Mutations in a nanobody designed against RbcX

The target was the RuBisCO chaperone RbcX from Gloeobacterales, possibly one domain of it: MDLKAITKATAKVLVSYLTYQAVRVVLDQLRETDPQRAIWFNQFSTAKTLQDGEAYLRELVAVDPALAMRVMTVREHLAEQVADFLPELVRTGVQQSNMDHRRQYIERTLQLESPAESEAETPND

The starting nanobody, numbered sequentially rather than by an antibody scheme, was: EVQLVESGGGLVQAGESLRLSCAASGSTSNIFLNGWYRQPPGKQREGVAAIFTNGITLYAESVKGRFAISKANAKNTVYLQMNSLRPEDTAVYYCKVLSGLDAYWGQGTQVTVSS

Predicted starting complex, target first:
């Protein structure tokens, strides 16, 4: 059995679990500061949608990027709190995935501010 | 707020077993991780075992197969069963919990394994 393959599967489960816990933290904060947004966020964040934390974050970035950034920040903090227990793949994976989500969001924002017709070659959808 | 109390440490001979306990009290409903760390003499604190509320357990390579972490949710108590103890397992053992954004630590319990 390839140890890297076992670690990779465990890492994906743990990253999704940390994402779920980060969503719960943000939900609890919203219930105190913005209850209607908390109701929406709770409905958006079902157990089914949170099974794959990376797919979940891609969808959240598309509809509420500020809240997505907040979730990513909280999950980095949670990962740091348990860093000594986490497989290296999980520790670096959370950091790298957050950077990827942030980079993709910035690139999409720059395309909106610099309309794609100036390049005309890349489809944007 | 969460308060943690470890117990079960002591002096044992190599090859023997000990069971550590960590009882949590206070606001325990948001605890999502329970873990054990140890600090050997003159060394940095290191992770030993963790259990998440989703049931995943993680162990340091040096203790896999010898130690087992478990949780009794009704008692809010986490156990570390330590079998086949070795002199290098000598350390102060600490429990830790994560609850929301906060980390809480116990006071530590001494485990000494003589050869």
């Amino acid at each position: 059995m390839d140890l890297k393959a076992i670690t990779k599967a465990t890492a994906k489960v743990l990253v999704s679990y940390l994402t779920y816990q980060a969503v719960r933290v943000v939900l609890d904060q919203l219930r105190e500061t913005d209850p209607q947004r908390a109701i929406w966020f709770n409905q958006f964040s079902t157990a089914k949608t949170l099974q794959d934390g990376e797919a979940y974050l891609r969808e959240l970035v598309a509809v509420d990027p500020a809240l997505a950034m907040r979730v990513m920040t909280v999950r980095e903090h949670l990962a740091e709190q348990v860093a000594d227990f986490l497989p290296e793949l999980v520790r670096t994976g959370v950091q790298q995935s957050n950077m990827d989500h942030r980079r993709q969001y910035i690139e999409r924002t720059l395309q909106l501010e610099s309309p794609a017709e100036s390049e005309a070659e890349t489809p944007n959808d | 707020e969460v308060q943690l109390v470890e117990s079960g440490g002591g002096l044992v001979q190599a090859g023997e077993s000990l069971r550590l306990s960590c009882a949590a009290s206070g606001s325990t409903s948001n605890i999502f991780l329970n873990g054990w760390y140890r600090q050997p003499p003159g060394k940095q604190r290191e992770g030993v075992a963790a259990i998440f509320t989703n049931g995943i357990t993680l162990y340091a390579e040096s203790v896999k197969g010898r130690f087992a972490i478990s949780k009794a949710n009704a008692k809010n108590t986490v156990y570390l069963q330590m079998n086949s103890l070795r002199p290098e397992d000598t350390a102060v053992y600490y429990c830790k919990v994560l609850s929301g954004l906060d980390a809480y630590w116990g006071q530590g319990t001494q485990v000494t394994v003589s050869s």

All structures and outcomes below are model-based predictions, untested by experiment.

Round 1 tested N30V+T53S+N54L+K96P. Asn30 in CDR1 grazed target Arg24 and Asp28. In CDR2, Thr53 hydrogen-bonded to target Tyr17 and Asn54 packed against it, while Lys96 in CDR3 hydrogen-bonded to the backbone of target Gln81. The variant's predicted grip was far looser, and no reliable pose emerged. Proline cannot supply lysine's hydrogen bond and may have distorted CDR3, although no mutation was isolated.

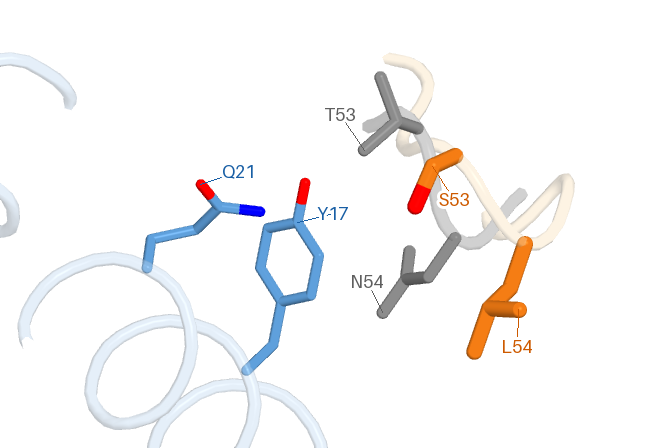
T53S+N54L overlaid on the earlier pose near target Tyr17 and Gln21, with old side chains gray, new ones orange and target residues blue. In every panel, a dashed line is a polar contact in that particular model; the text follows the consensus of the predictions, so the two can differ.

Round 2 introduced F52Y+L58Y in CDR2, where Phe52 packed on target Leu14 and Tyr17, and Leu58 on target Phe85. The computed effect on binding was favorable, and the variant became the running best. Tyr52 kept its packing, reached target Val82 and hydrogen-bonded to the Phe85 backbone, while Tyr58 added target Pro87. Binder Phe32 and Leu33 gained packing, and framework Tyr37 gained a hydrogen bond to target Asp84. Rings bearing hydroxyls probably suited a target loop offering both greasy side chains and backbone polar groups.

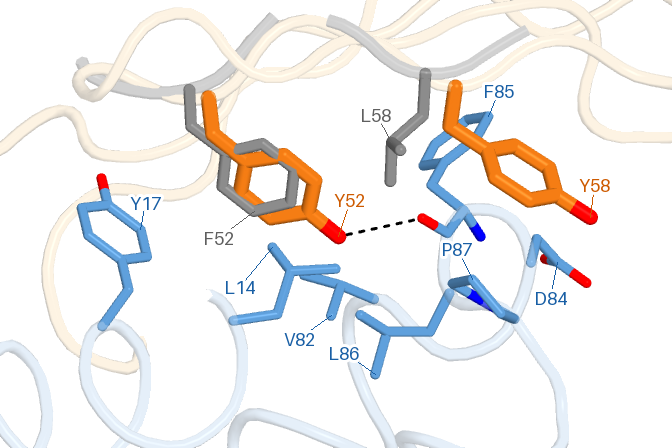
F52Y+L58Y with target Leu14, Tyr17, Val82, Phe85 and Pro87.

Round 3 combined A50D+Y52W+I56T+G100S. Ala50 lay against target Phe85, Tyr52 made the contacts just described, Ile56 packed on target Val13 and Leu14, and Gly100 in CDR3 skimmed target Val25, Leu78 and Gln81. Modeling suggested much looser binding than the running best and gave no dependable pose. A charge beside Phe85, loss of the tyrosine hydroxyl or crowding at position 100 could each have contributed.

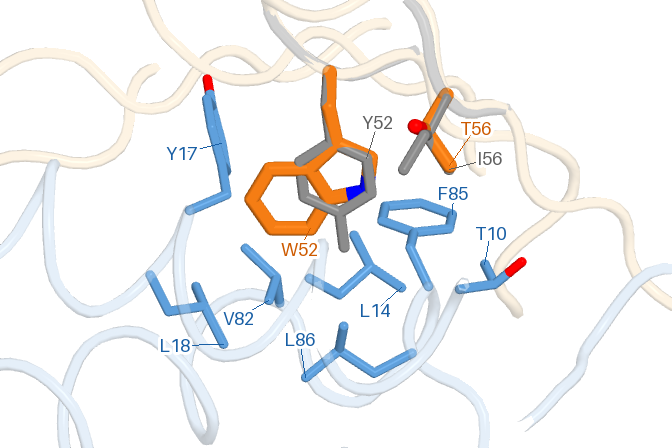
Y52W+I56T overlaid on the earlier pose near target Leu14, Tyr17 and Phe85.

Round 4 paired F32Y+T53V. Phe32 in CDR1 packed on target Tyr17, Gln21, Leu78 and Val82, and both it and Thr53 hydrogen-bonded to Tyr17. Upon mutation, the complex was predicted to form far less readily, and its arrangement was uncertain. Valine lacks threonine's hydrogen-bonding side chain, and Tyr32 may have pushed a hydroxyl into a largely nonpolar patch.

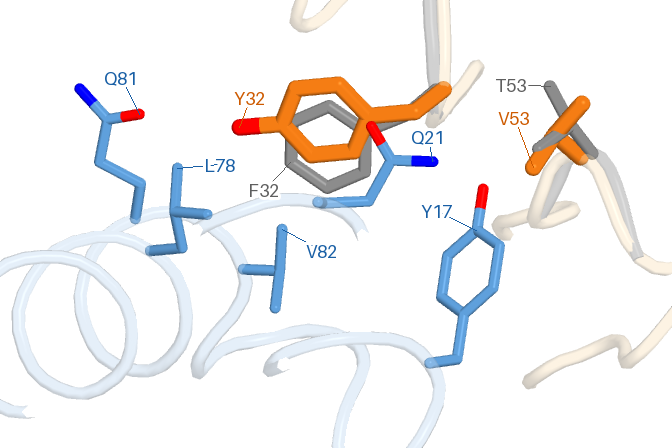
F32Y+T53V overlaid on the earlier pose near target Tyr17, Gln21, Leu78 and Val82.

Round 5 tested F32Y+L33G+A50G+Y58F. Phe32 occupied that same patch, Leu33 touched target Val82 and Phe85, and Ala50 and Tyr58 also leaned on Phe85. The modeled grip was much looser, with no credible pose. The glycines probably stripped packing from around Phe85, though F32Y, shared with the previous round, was also suspect.

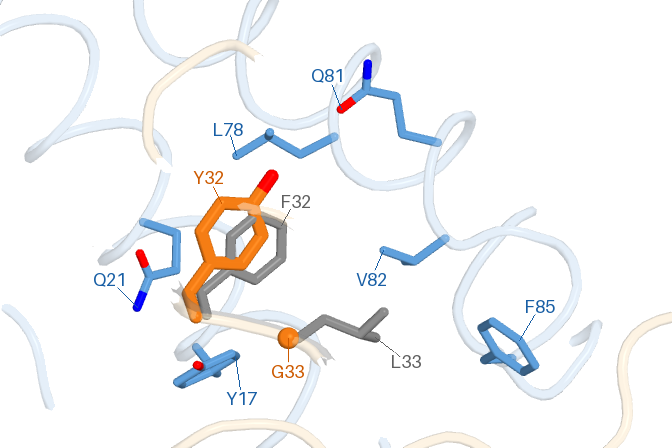
F32Y+L33G overlaid on the earlier pose near target Tyr17, Val82 and Phe85.

Round 6 made L98I in CDR3, where Leu98 packed on target Gln81 and Val82. Its predicted effect on binding was neutral, and it was not kept. Ile98 touched only Gln81, while binder Phe32 gained target Leu18 but lost its backbone hydrogen bond to Tyr17. These small shifts apparently balanced out.

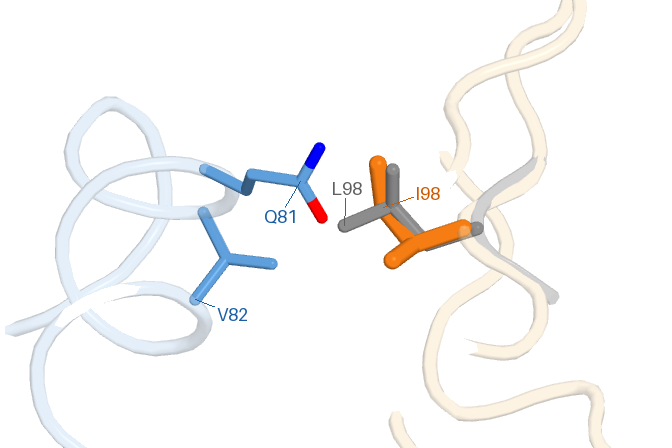
L98I with target Gln81 and Val82.

Round 7 made F32W, replacing the ring that lay against target Tyr17, Gln21, Leu78 and Val82. The modeled complex suggested tighter binding, and this became the running best. Trp32 retained those contacts and the backbone hydrogen bond, and also reached target Leu18. The larger ring probably filled the patch between the target helices more completely, outweighing the loss of binder Leu98's contact with Val82 and binder Leu101's with Leu78.

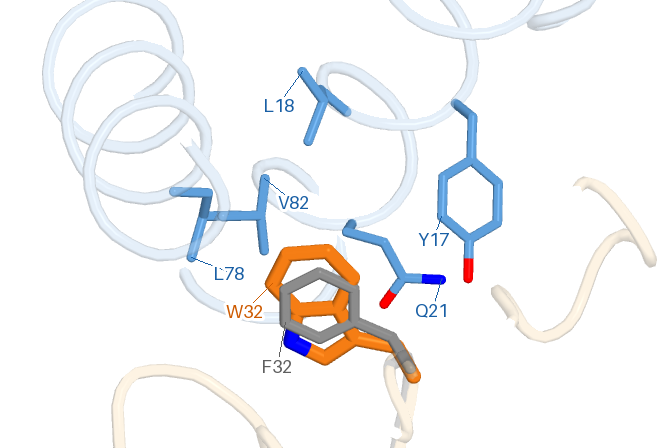
F32W with target Tyr17, Leu18, Gln21, Leu78 and Val82.

Round 8 made G100M, at the glycine skimming target Val25, Leu78 and Gln81. The complex was expected to form far less readily, and the nanobody could not be placed reliably. This single mutation suggested that position 100 either lacked room for the side chain or needed a backbone shape that favors glycine.

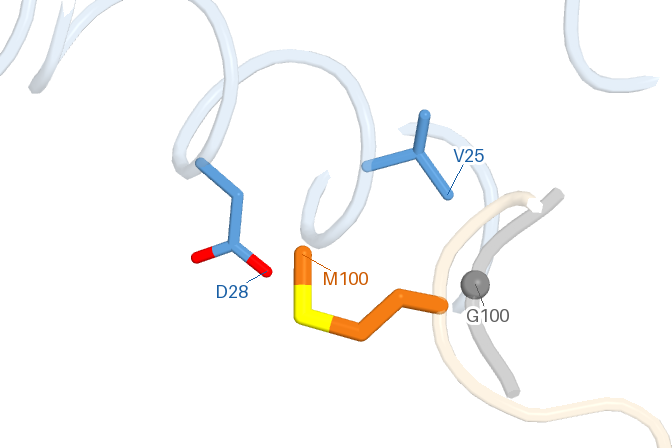
G100M overlaid on the earlier pose near target Val25 and Asp28.

Round 9 paired N30G+G100M. Asn30 by then hydrogen-bonded to target Arg24, and Gly100 still brushed the target helices. The predicted grip was far looser, without a settled pose. G100M had done as much alone, so little could be inferred about N30G.

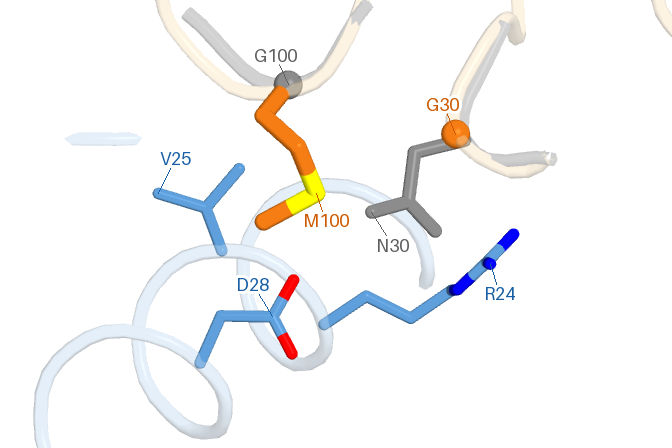
N30G+G100M overlaid on the earlier pose near target Arg24, Val25 and Asp28.

Round 10 paired I56M+G100M, changing the isoleucine on target Leu14 and the glycine near target Val25. The computed effect on binding was strongly unfavorable, and no trustworthy pose resulted. Met100 probably masked any effect of Met56.

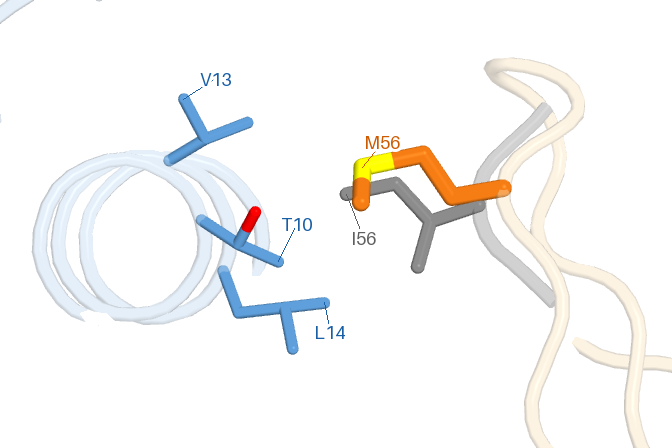
I56M overlaid on the earlier pose near target Thr10, Val13 and Leu14.

Round 11 paired L33F+G100M. Leu33 packed on target Val82 and Phe85, while Gly100 made only glancing contact. Modeling pointed to much looser binding and left the pose unresolved. Met100 was again a sufficient explanation, leaving the tolerance for a ring at position 33 unknown.

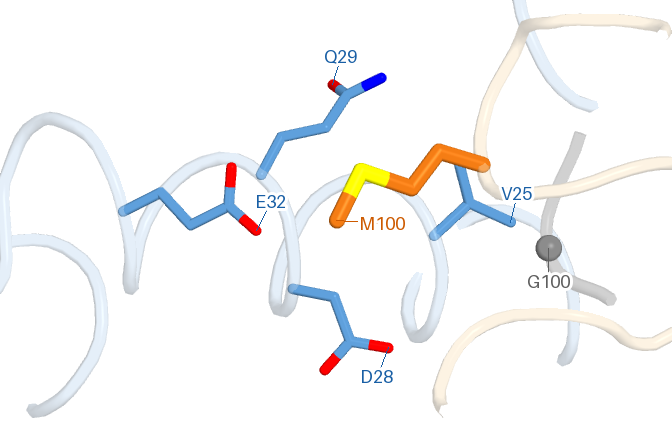
G100M with target Val25, Asp28, Gln29 and Glu32.

Round 12 combined W32F+Y52F+N54D+Y58I. Trp32 filled the patch between the target helices, Tyr52 hydrogen-bonded to the target Phe85 backbone, Tyr52 and Asn54 packed on target Tyr17, and Tyr58 covered target Phe85, Leu86 and Pro87. The complex was predicted to form far less readily. Phe32 lost Leu18, Val82 and its backbone hydrogen bond, Phe52 touched Leu14 but lost the bond to Phe85, Asp54 only grazed the target, and Ile58 kept just Phe85. Undoing several earlier gains at once likely explained the decline.

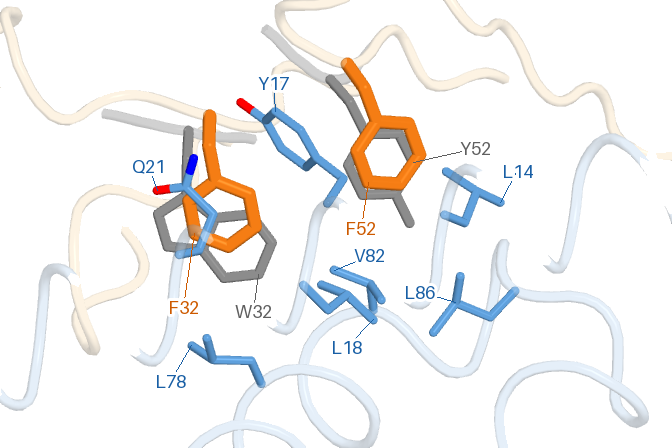
W32F+Y52F with target Leu14, Tyr17, Leu18, Leu78 and Val82.

Round 13 paired N30S+G100D, replacing the hydrogen-bond partner of target Arg24 and the glycine near target Val25 and Leu78. The expected grip was far looser, with no convincing pose. The result fitted a need for glycine at position 100, although N30S could not be excluded as a cause.

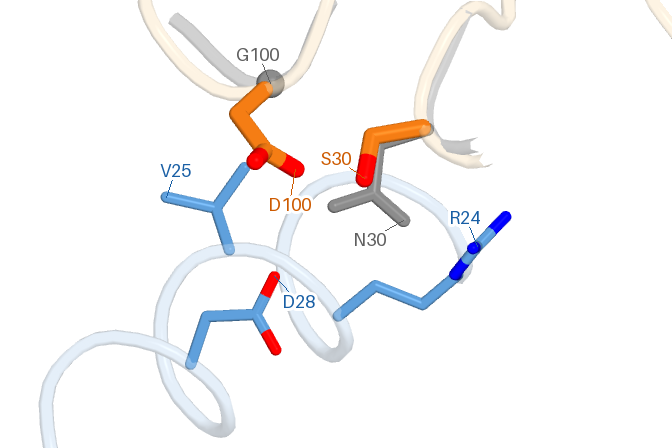
N30S+G100D overlaid on the earlier pose near target Arg24, Val25 and Asp28.

Round 14 made I56L, where Ile56 packed on target Leu14. The predicted effect on binding was neutral, and the running best stood. Leu56 made the same contact, suggesting that side-chain branching mattered little there.

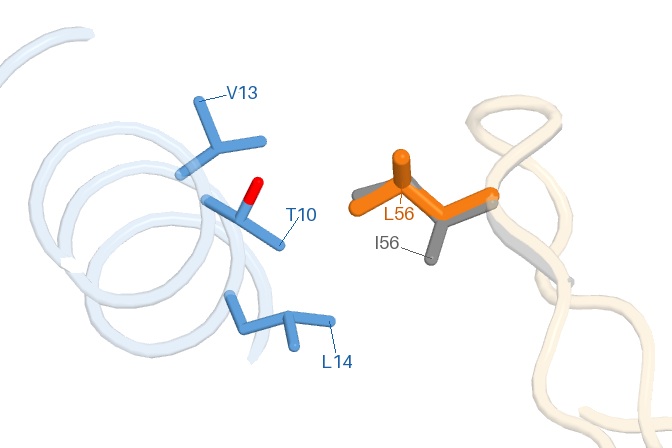
I56L with target Thr10, Val13 and Leu14.

Round 15 combined N30G+T53D+I56M+S99K. Asn30 hydrogen-bonded to target Arg24, Thr53 did so to target Tyr17, Ile56 touched target Leu14, and Ser99 in CDR3 had no lasting contact. The modeled complex suggested tighter binding, and all four mutations entered the running best. Asp53 kept the bonds to Tyr17 and added a hydrogen bond to target Gln21 and a salt bridge with Arg24, which Gly30 now only brushed. Met56 packed on both Leu14 and Tyr17, Lys99 made no steady contact, and binder Leu101 regained target Leu78. The acid's fit to this polar cluster was a plausible cause, but its share was not isolated.

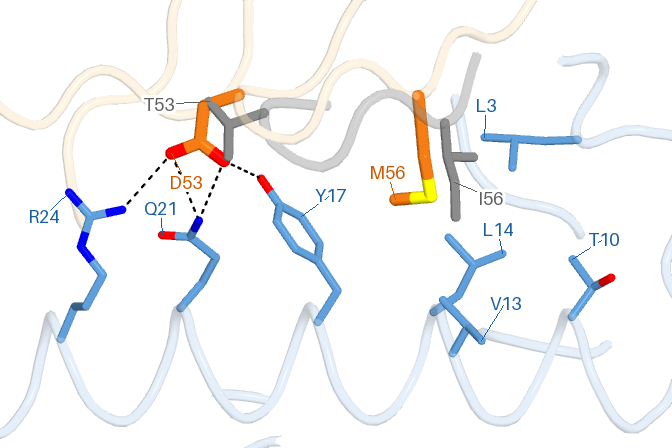
T53D+I56M with target Leu14, Tyr17, Gln21 and Arg24.

Round 16 paired Y52R+L98I. Tyr52 packed on target Tyr17 and hydrogen-bonded to the target Phe85 backbone, and Leu98 touched target Gln81. The complex was predicted to form much less readily, with no well-defined pose. Because L98I had been neutral earlier, the likelier cause was a flexible, charged arginine replacing a ring in largely nonpolar surroundings.

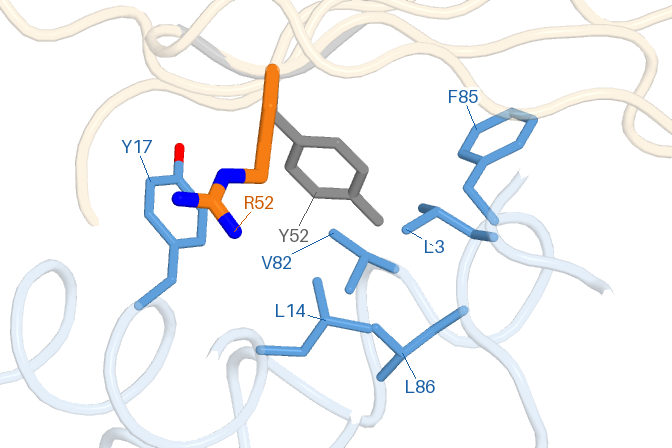
Y52R overlaid on the earlier pose near target Leu14, Tyr17, Val82 and Phe85.

Round 17 paired M56V+G100V. Met56 lay on target Leu14 and Tyr17, and Gly100 skimmed target Val25, Leu78 and Gln81. The computed grip was far looser, and no reliable pose was found. Valine may have been too short at position 56, but every variant replacing Gly100 had fared similarly.

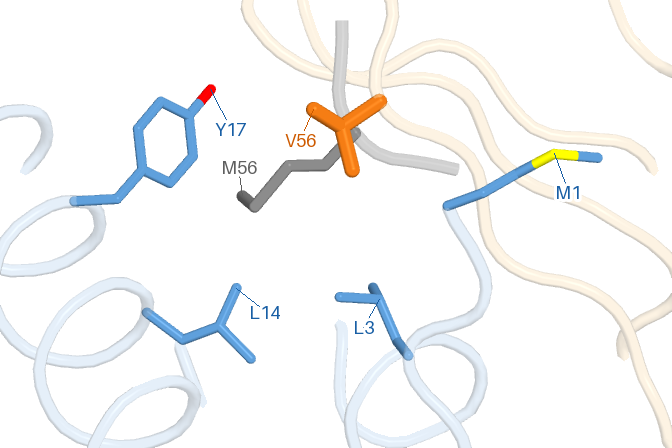
M56V overlaid on the earlier pose near target Leu14 and Tyr17.

The best design overall came from round 15 and carried N30G+F32W+Y52-containing CDR2 changes, in full N30G+F32W+F52Y+T53D+I56M+L58Y+S99K. It was predicted to bind far better than the starting nanobody, with a confidently modeled interface.

Its sequence was: EVQLVESGGGLVQAGESLRLSCAASGSTSGIWLNGWYRQPPGKQREGVAAIYDNGMTYYAESVKGRFAISKANAKNTVYLQMNSLRPEDTAVYYCKVLKGLDAYWGQGTQVTVSS

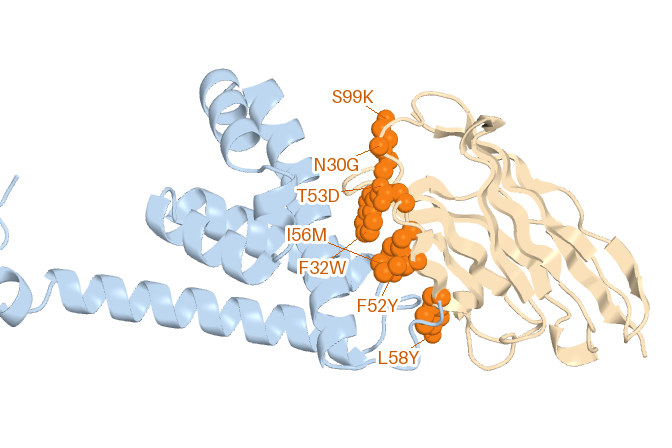
The final complex, with the target pale blue, the binder pale orange and side chains differing from the start as orange spheres.

The predictions favored a binder that covered the target's helical surface around Tyr17 and its loop around Phe85. Tryptophan at binder position 32, the only gain traced to a single mutation, spanned target Tyr17, Leu18, Gln21, Leu78 and Val82. Tyrosines at 52 and 58 were favored together, supplying packing and a hydrogen bond to the Phe85 backbone, with binder Leu33, Tyr37 and Ala50 also surrounding Phe85. The best design placed an acid at 53 to meet target Tyr17, Gln21 and Arg24, and a nonpolar chain at 56 against Leu14. In CDR3 it retained Lys96 and Leu98 against target Gln81, and Leu101 against Val25, His77 and Leu78.

The clearest change to avoid was replacing Gly100, where methionine was unfavorable alone and serine, aspartate and valine appeared only in variants with far weaker predicted binding. With less certainty, since they came only in combinations, the predictions also disfavored tyrosine at 32, residues other than tyrosine at 52, proline at 96, and glycine or charge among the binder residues packing on Phe85.